Biochemist: The target is a DUF4907 domain-containing protein from Filimonas.

Target sequence: MLLAVVSCKEQKKKESPDDLLPIELKLVQLGEGQWGYDIYVDHKMYIKQDRIPAVSGLHAFVSKEEAEKTGKLVVEKIKKGQVPALSKAEIQQLNITIK

Starting binder: NEFEKEVLERAKIAKRLSKMSPNEAAGFAAFIIANYYEGQGVEVKDEDEKAMKQSPEKAEKAVRKIVKKAGADEKEAMKVFDKAIKKIAQ

Modelled complex:
């Protein structure tokens, strides 16, 4: 329903000026079974994440879906004006596959 | 150079996204640099990521460790780190 989406946007208009900056999450295939994400703010590269953050070792995301749900959490932090870093606990809550 | 260009462009974005104290700016500048080197395959330890949020001094130490692990010029990287802090801070 388009009306419901508009209503949600109006509820956010009370927030900081950062609510108006375009934020784009782009999923990137790095290789077979290897995924990362790029986050653009105001059409400029802001975060390039080629590895699962906050885990030991150099592990790419094994699927587009796991990269996407991780990247979406980072985007939410950006919208809140927070440092876009994820803790080990946050990664664990997303049930990310570590190979 | 490409390192300085990318770090400072991301610092500009960070300034637009929020108003940060000098302490927060140091942590964010360290995060930007860590993210740059993670994209080049450098492992950033959990202890260093936590240190970035604790104090400007610990953020600086974390950056030095990451840059050294990357085999990069520590002197130049610390100059860029300081520039990034200034660009982020209000």
């Amino acid at each position: 329903m388009l009306l419901a989406v508009v209503s949600c946007k109006e509820q956010k208009k009370k927030e900081s000026p950062d609510d108006l900056l375009p934020i784009e999450l782009k999923l990137v295939q790095l290789g077979e079974g290897q995924w990362g994400y790029d986050i653009y703010v105001d059409h400029k590269m802001y975060i390039k994440q080629d590895r699962i953050p906050a885990v030991s070792g150099l592990h790419a995301f094994v699927s587009k879906e796991e990269a996407e749900k991780t990247g979406k959490l980072v985007v939410e932090k950006i919208k809140k004006g927070q440092v876009p870093a994820l803790s080990k606990a946050e990664i664990q809550q997303l049930n990310i596959t570590i190979k | 150079n490409e390192f300085e260009k990318e770090v400072l462009e991301r610092a500009k974005i960070a300034k637009r996204l929020s108003k940060m104290s000098p302490n927060e700016a140091a942590g964010f500048a360290a995060f930007i640099i860590a993210n740059y080197y993670e994209g080049q395959g450098v492992e950033v330890k959990d202890e260093d990521e936590k240190a970035m949020k604790q104090s400007p001094e610990k953020a600086e130490k974390a950056v030095r460790k990451i840059v050294k692990k990357a085999g990069a010029d520590e002197k130049e990287a610390m100059k860029v780190f300081d520039k990034a802090i200034k660009k982020i801070a209000q």

Structural biologist: All structures and outcomes here are model predictions rather than experimental results.

Biochemist: The first trial is L17M, in the binder's first helix. What does the leucine touch, and how does methionine compare?

Structural biologist: L17 rests against the target's D18, V41, Y46 and I78. The swap is predicted to be neutral, so the starting design remains the parent sequence, the one each trial builds on and is compared with. The pose shifts, and methionine keeps V41 and I78 while trading D18 and Y46 for L21 and I23. This mostly hydrophobic patch seems to accept either side chain.

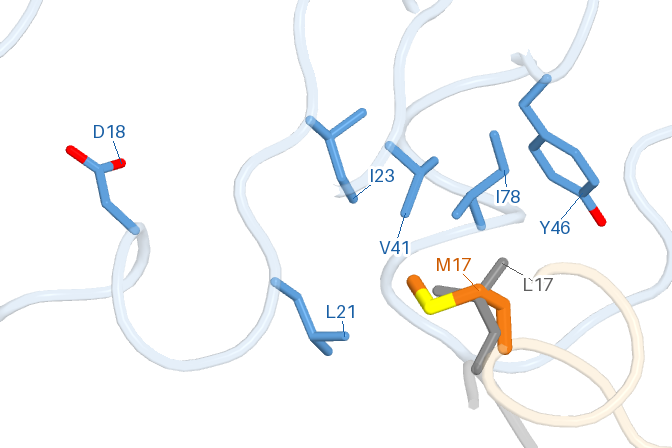
L17M beside target L21, I23, V41, Y46 and I78, with the old side chain gray, the new one orange and target residues blue. The close-ups each come from a single predicted structure, whose polar contacts are dashed; a bond that most other predictions lack is treated as absent in the text.

Biochemist: What about K53S, in the third helix?

Structural biologist: K53 only grazes the target's A85. Serine is predicted to weaken binding, and the lysine stays. S53 makes no lasting contact, though losing so faint a touch hardly explains the result.

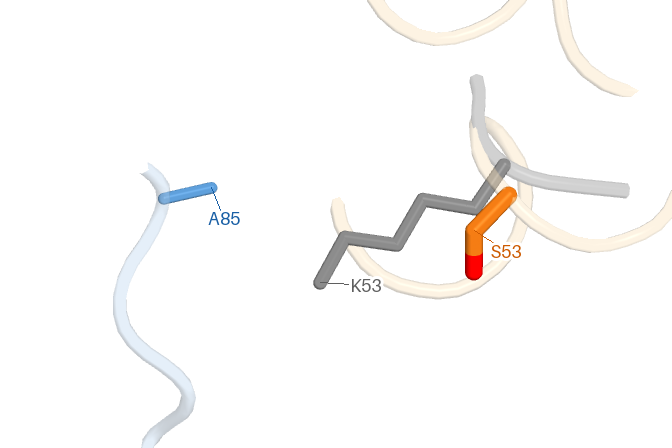
K53S with target A85.

Biochemist: Trial 3 combines S18Y/N35D.

Structural biologist: S18, in a loop, lies against target G81, and N35, in the second helix, hydrogen-bonds to the backbone of target K48. The modelled interface deteriorates sharply, and both swaps are dropped. The binder has no reliable placement, so new contacts cannot be read. Tyrosine adds bulk and aspartate lacks asparagine's hydrogen-bond donor; either could be responsible.

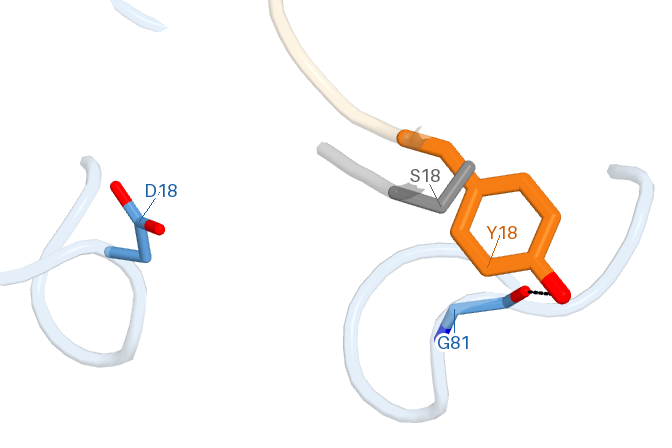
S18Y with target D18 and G81.

Biochemist: How does G39N/K45S fare?

Structural biologist: G39, in the second helix, just brushes target D50, while K45, in a loop, has no steady partner. The pair is predicted to be beneficial and enters the parent sequence. N39 packs against D50 and hydrogen-bonds to the backbones of target K48 and D50; S45 makes no lasting contact. Elsewhere, binder A14 meets target Y46, though binder F31 loses its packing. An amide reaching exposed backbone is a plausible explanation, but the two swaps share the credit.

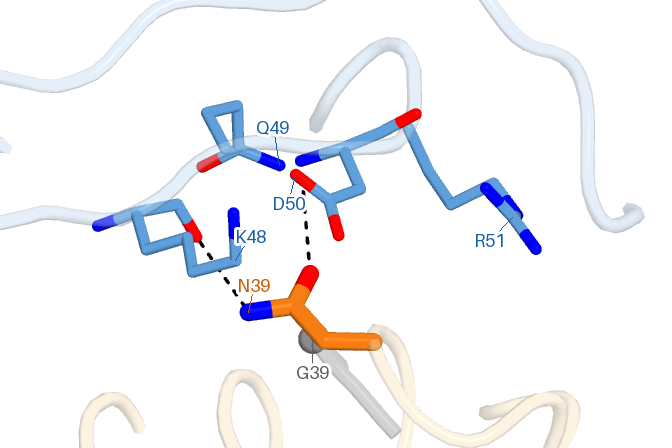
G39N with target K48, Q49, D50 and R51.

Biochemist: Next is E49Q, in the binder's third helix.

Structural biologist: The glutamate lightly touches target A54 and V55. With glutamine the modelled interface improves, and the swap is carried forward. Q49 settles against A54 and the pose shifts, letting binder R10 hydrogen-bond to the backbone of target Y46. An uncharged side chain probably costs less to shield from water beside these nonpolar residues.

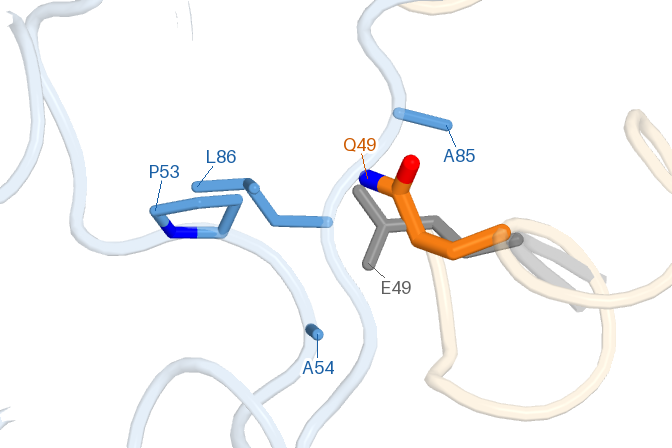
E49Q with target P53, A54, A85 and L86, the old binder overlaid on the new pose.

Biochemist: And its neighbor, with K50Y?

Structural biologist: K50 leans on target S87. Tyrosine is predicted to be deleterious, so the parent sequence is unchanged. Y50 finds no stable partner, binder Q49 leaves target A54, and binder K53 loses a hydrogen bond to the backbone of target A85 and a salt bridge with target E90. The rigid ring may unsettle this stretch of helix where a flexible lysine fits.

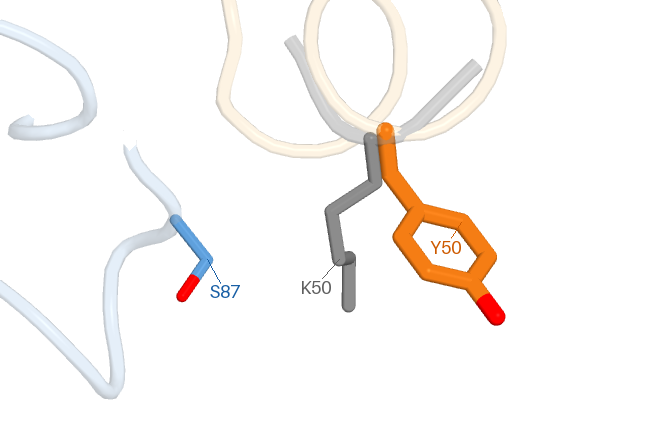
K50Y with target S87.

Biochemist: Trial 7 is N39E.

Structural biologist: In the current pose, N39 packs against target K48 and hydrogen-bonds to its backbone. The swap is predicted to be neutral and is not adopted. Glutamate keeps the packing but loses the hydrogen bond, which suggests that this bond is not essential. Attraction to the lysine's positive charge might compensate, although no salt bridge appears.

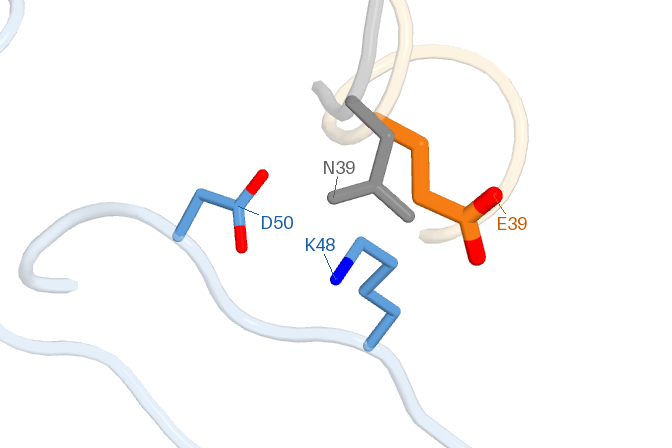
N39E with target K48 and D50.

Biochemist: What does S18L do?

Structural biologist: By now S18 is only marginally in touch with target G81. Leucine is predicted to weaken binding, and serine is retained. L18 has no persistent contact, and the adjacent L17 loses target L21. The loop may prefer a small polar residue, which would also fit the earlier trial containing tyrosine.

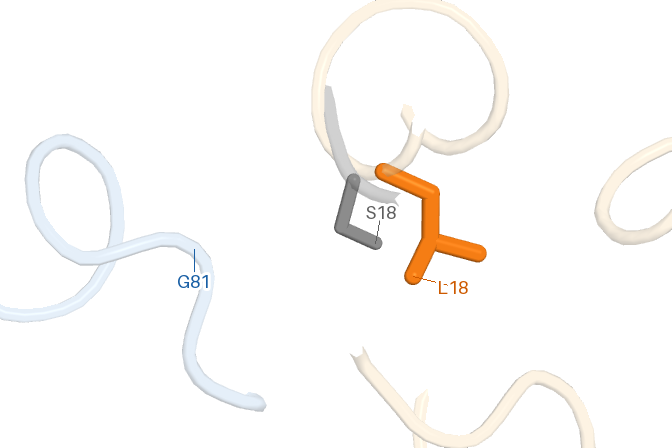
S18L with target G81.

Biochemist: Then comes F31Q/Q49W.

Structural biologist: F31, in the second helix, sits against target I47, P84 and A85, and binder Q49 against A54. The modelled interface holds about level, leaving the parent sequence as it is. The pose shifts, with Q31 barely reaching A85 and W49 covering A54 and V55. Hydrophobic packing gained at one position may offset that lost at the other, or both swaps may matter little.

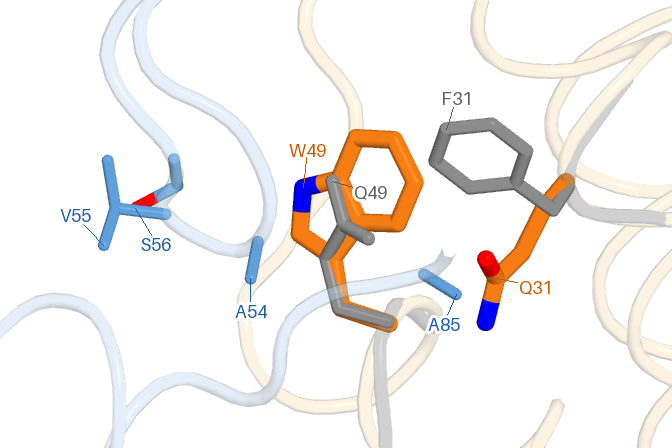
Q49W and F31Q with target A54, V55, S56 and A85, the old binder overlaid on the new pose.

Biochemist: Trial 10 is F28Q, also in the second helix.

Structural biologist: The phenylalanine lies against target Q82, V83 and P84. Glutamine is predicted to strengthen binding, and it joins the parent sequence. Q28 gives up that packing and hydrogen-bonds to target Y46. A polar partner for the tyrosine seems worth more here than the ring's contacts, even though binder R16 now sits near the similarly charged target K44.

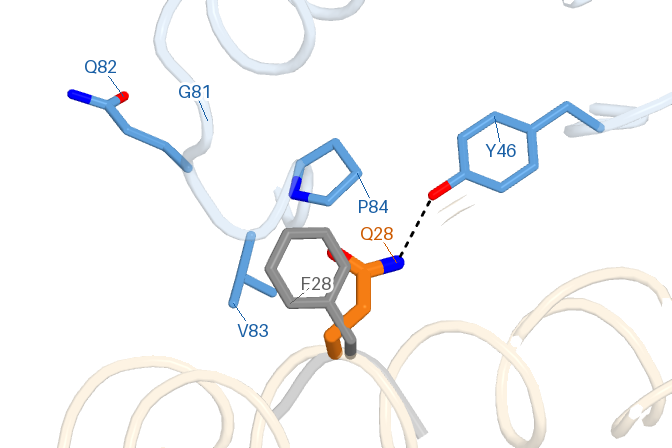
F28Q with target Y46, G81, Q82, V83 and P84.

Biochemist: What happens with I13Y, in the first helix?

Structural biologist: I13 nestles against target V41 and Y46. The swap is predicted to be strongly deleterious and is discarded. Y13 packs against target K44 and hydrogen-bonds to it, but touches neither original partner, and binder N35 loses a hydrogen bond to target Q49. Tyrosine is probably too large for the isoleucine's site, and its new bond does not appear to repay the lost packing.

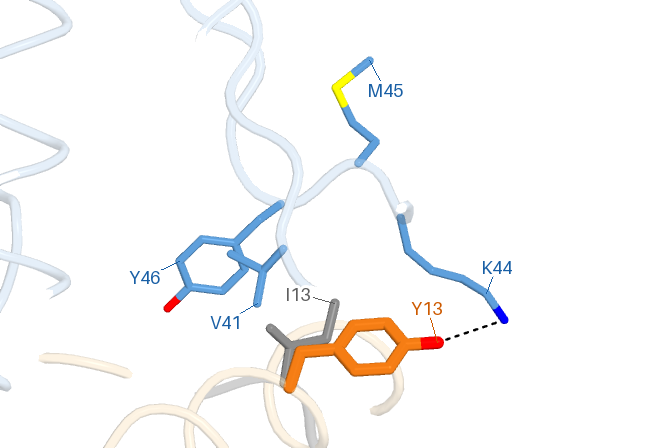
I13Y with target V41, K44, M45 and Y46.

Biochemist: In the same helix, how about A14F/L17K?

Structural biologist: A14 touches target Y46, and L17 now contacts target L21, I23, V41, Y46 and I78. Predicted binding weakens greatly, so neither swap is kept. F14 still meets Y46, but K17 holds none of the leucine's partners. A charge is likely unwelcome in a hydrophobic patch that tolerates methionine, though crowding by the phenylalanine could also contribute.

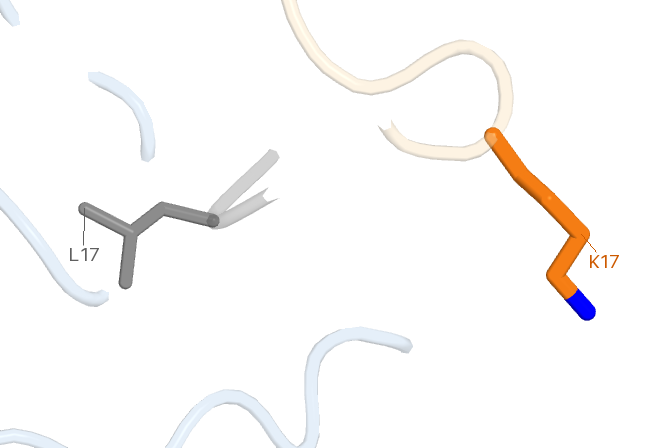
L17K, with the old binder overlaid on the new pose and no target residue near enough to draw.

Biochemist: Trial 13 is R10K.

Structural biologist: R10, also in the first helix, packs against target Y46. The prediction is neutral, and arginine stays. Lysine keeps that packing and adds a hydrogen bond to the backbone of Y46, while binder A14 loses touch with that tyrosine. Either long, basic side chain seems able to serve.

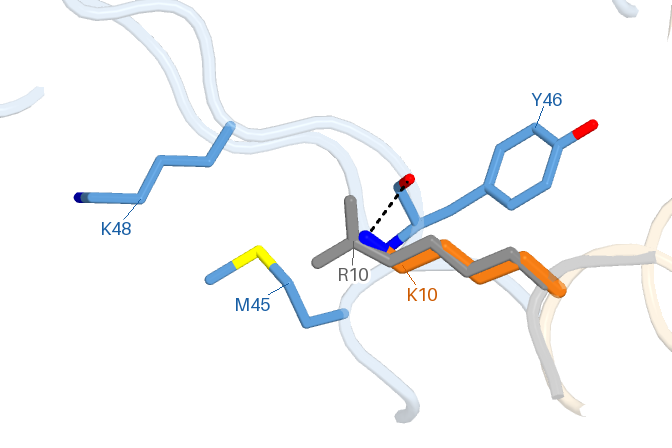
R10K with target M45, Y46 and K48.

Biochemist: And I13A/V44I?

Structural biologist: I13 has its contacts with target V41 and Y46, and binder V44, in a loop, skims target A54. The modelled interface deteriorates, and the parent sequence stands. A13 touches target K44 and Y46 but no longer V41, while I44 has no steady contact. Alanine may underfill the site, although its effect cannot be separated from that of the loop swap.

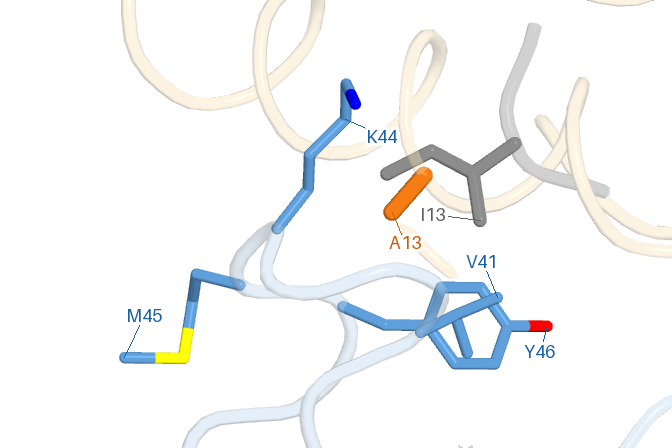
I13A with target V41, K44, M45 and Y46.

Biochemist: What about Q49F?

Structural biologist: Binder Q49 rests on target A54. Predicted binding is essentially unchanged, so glutamine remains. F49 reaches both A54 and A85, but binder K50 and K53 lose their packing against target S87 and V83. Together with the earlier glutamine and tryptophan trials, this suggests that shedding the negative charge matters more than adding bulk.

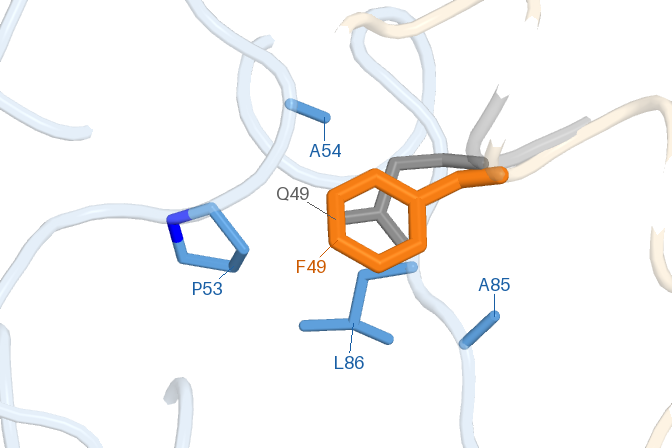
Q49F with target P53, A54, A85 and L86.

Biochemist: Trial 16 is I13Y/D46N.

Structural biologist: I13 again starts against target V41 and Y46. D46, in the third helix, packs against target K88 and hydrogen-bonds to its backbone. The pair is predicted to be highly deleterious and is set aside. Y13 once more switches to target K44, while N46 keeps both K88 interactions and adds A54. Since I13Y alone causes a large predicted loss, the tyrosine is the likely cause, and asparagine does not rescue it.

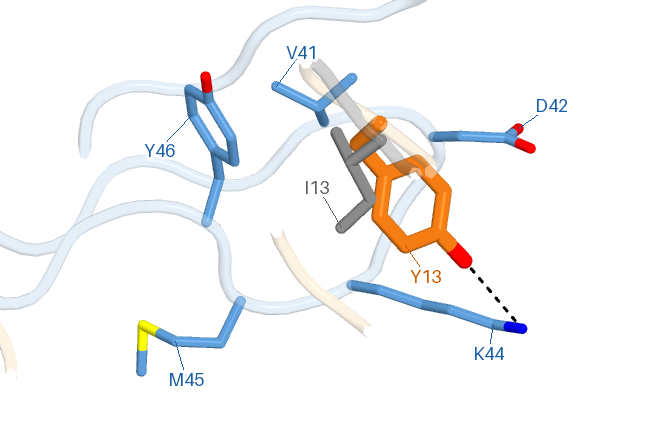
I13Y with target V41, D42, K44, M45 and Y46.

Biochemist: Which design comes out best overall?

Structural biologist: The one from trial 10, carrying F28Q/G39N/K45S/E49Q. It is predicted to bind far more strongly than the starting design, and its interface is modelled with confidence.

Final binder: NEFEKEVLERAKIAKRLSKMSPNEAAGQAAFIIANYYENQGVEVSDEDQKAMKQSPEKAEKAVRKIVKKAGADEKEAMKVFDKAIKKIAQ

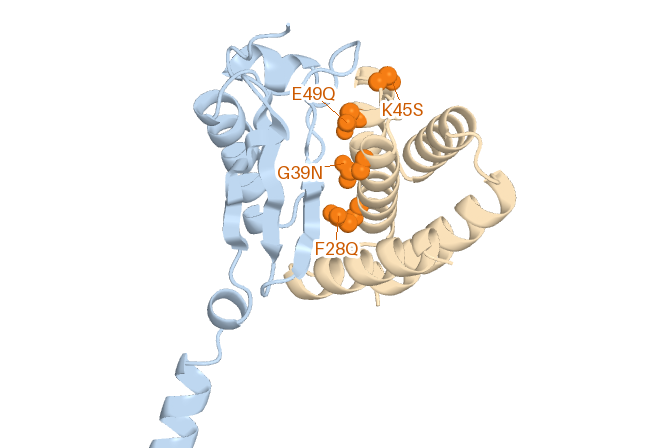
The whole final complex, with the target pale blue, the binder pale orange and side chains that differ from the start as orange spheres.

Biochemist: So what does this target want from a binder?

Structural biologist: The predictions favor medium-sized hydrophobic side chains on the patch formed by target L21, I23, V41, Y46 and I78: isoleucine at binder position 13, and leucine or methionine at 17. Target Y46 is a hub, also met by arginine or lysine at 10, alanine at 14 and a hydrogen-bonding glutamine at 28. Nearby, binder R16 forms a salt bridge with target D42.

Further along, binder N35 and N39 hydrogen-bond to the backbone of target K48, although glutamate is tolerated at 39. Binder F31 covers target I47, P84 and A85, but may be replaceable. In the third helix, the predictions favor an uncharged residue at 49 beside target A54 and lysines at 50 and 53, while binder D46 holds the backbone of target K88.

They argue against tyrosine at binder positions 13 or 50, leucine at 18 and serine at 53. Lysine at 17, alanine at 13, tyrosine at 18 and aspartate at 35 also look risky, though each appears only alongside another swap.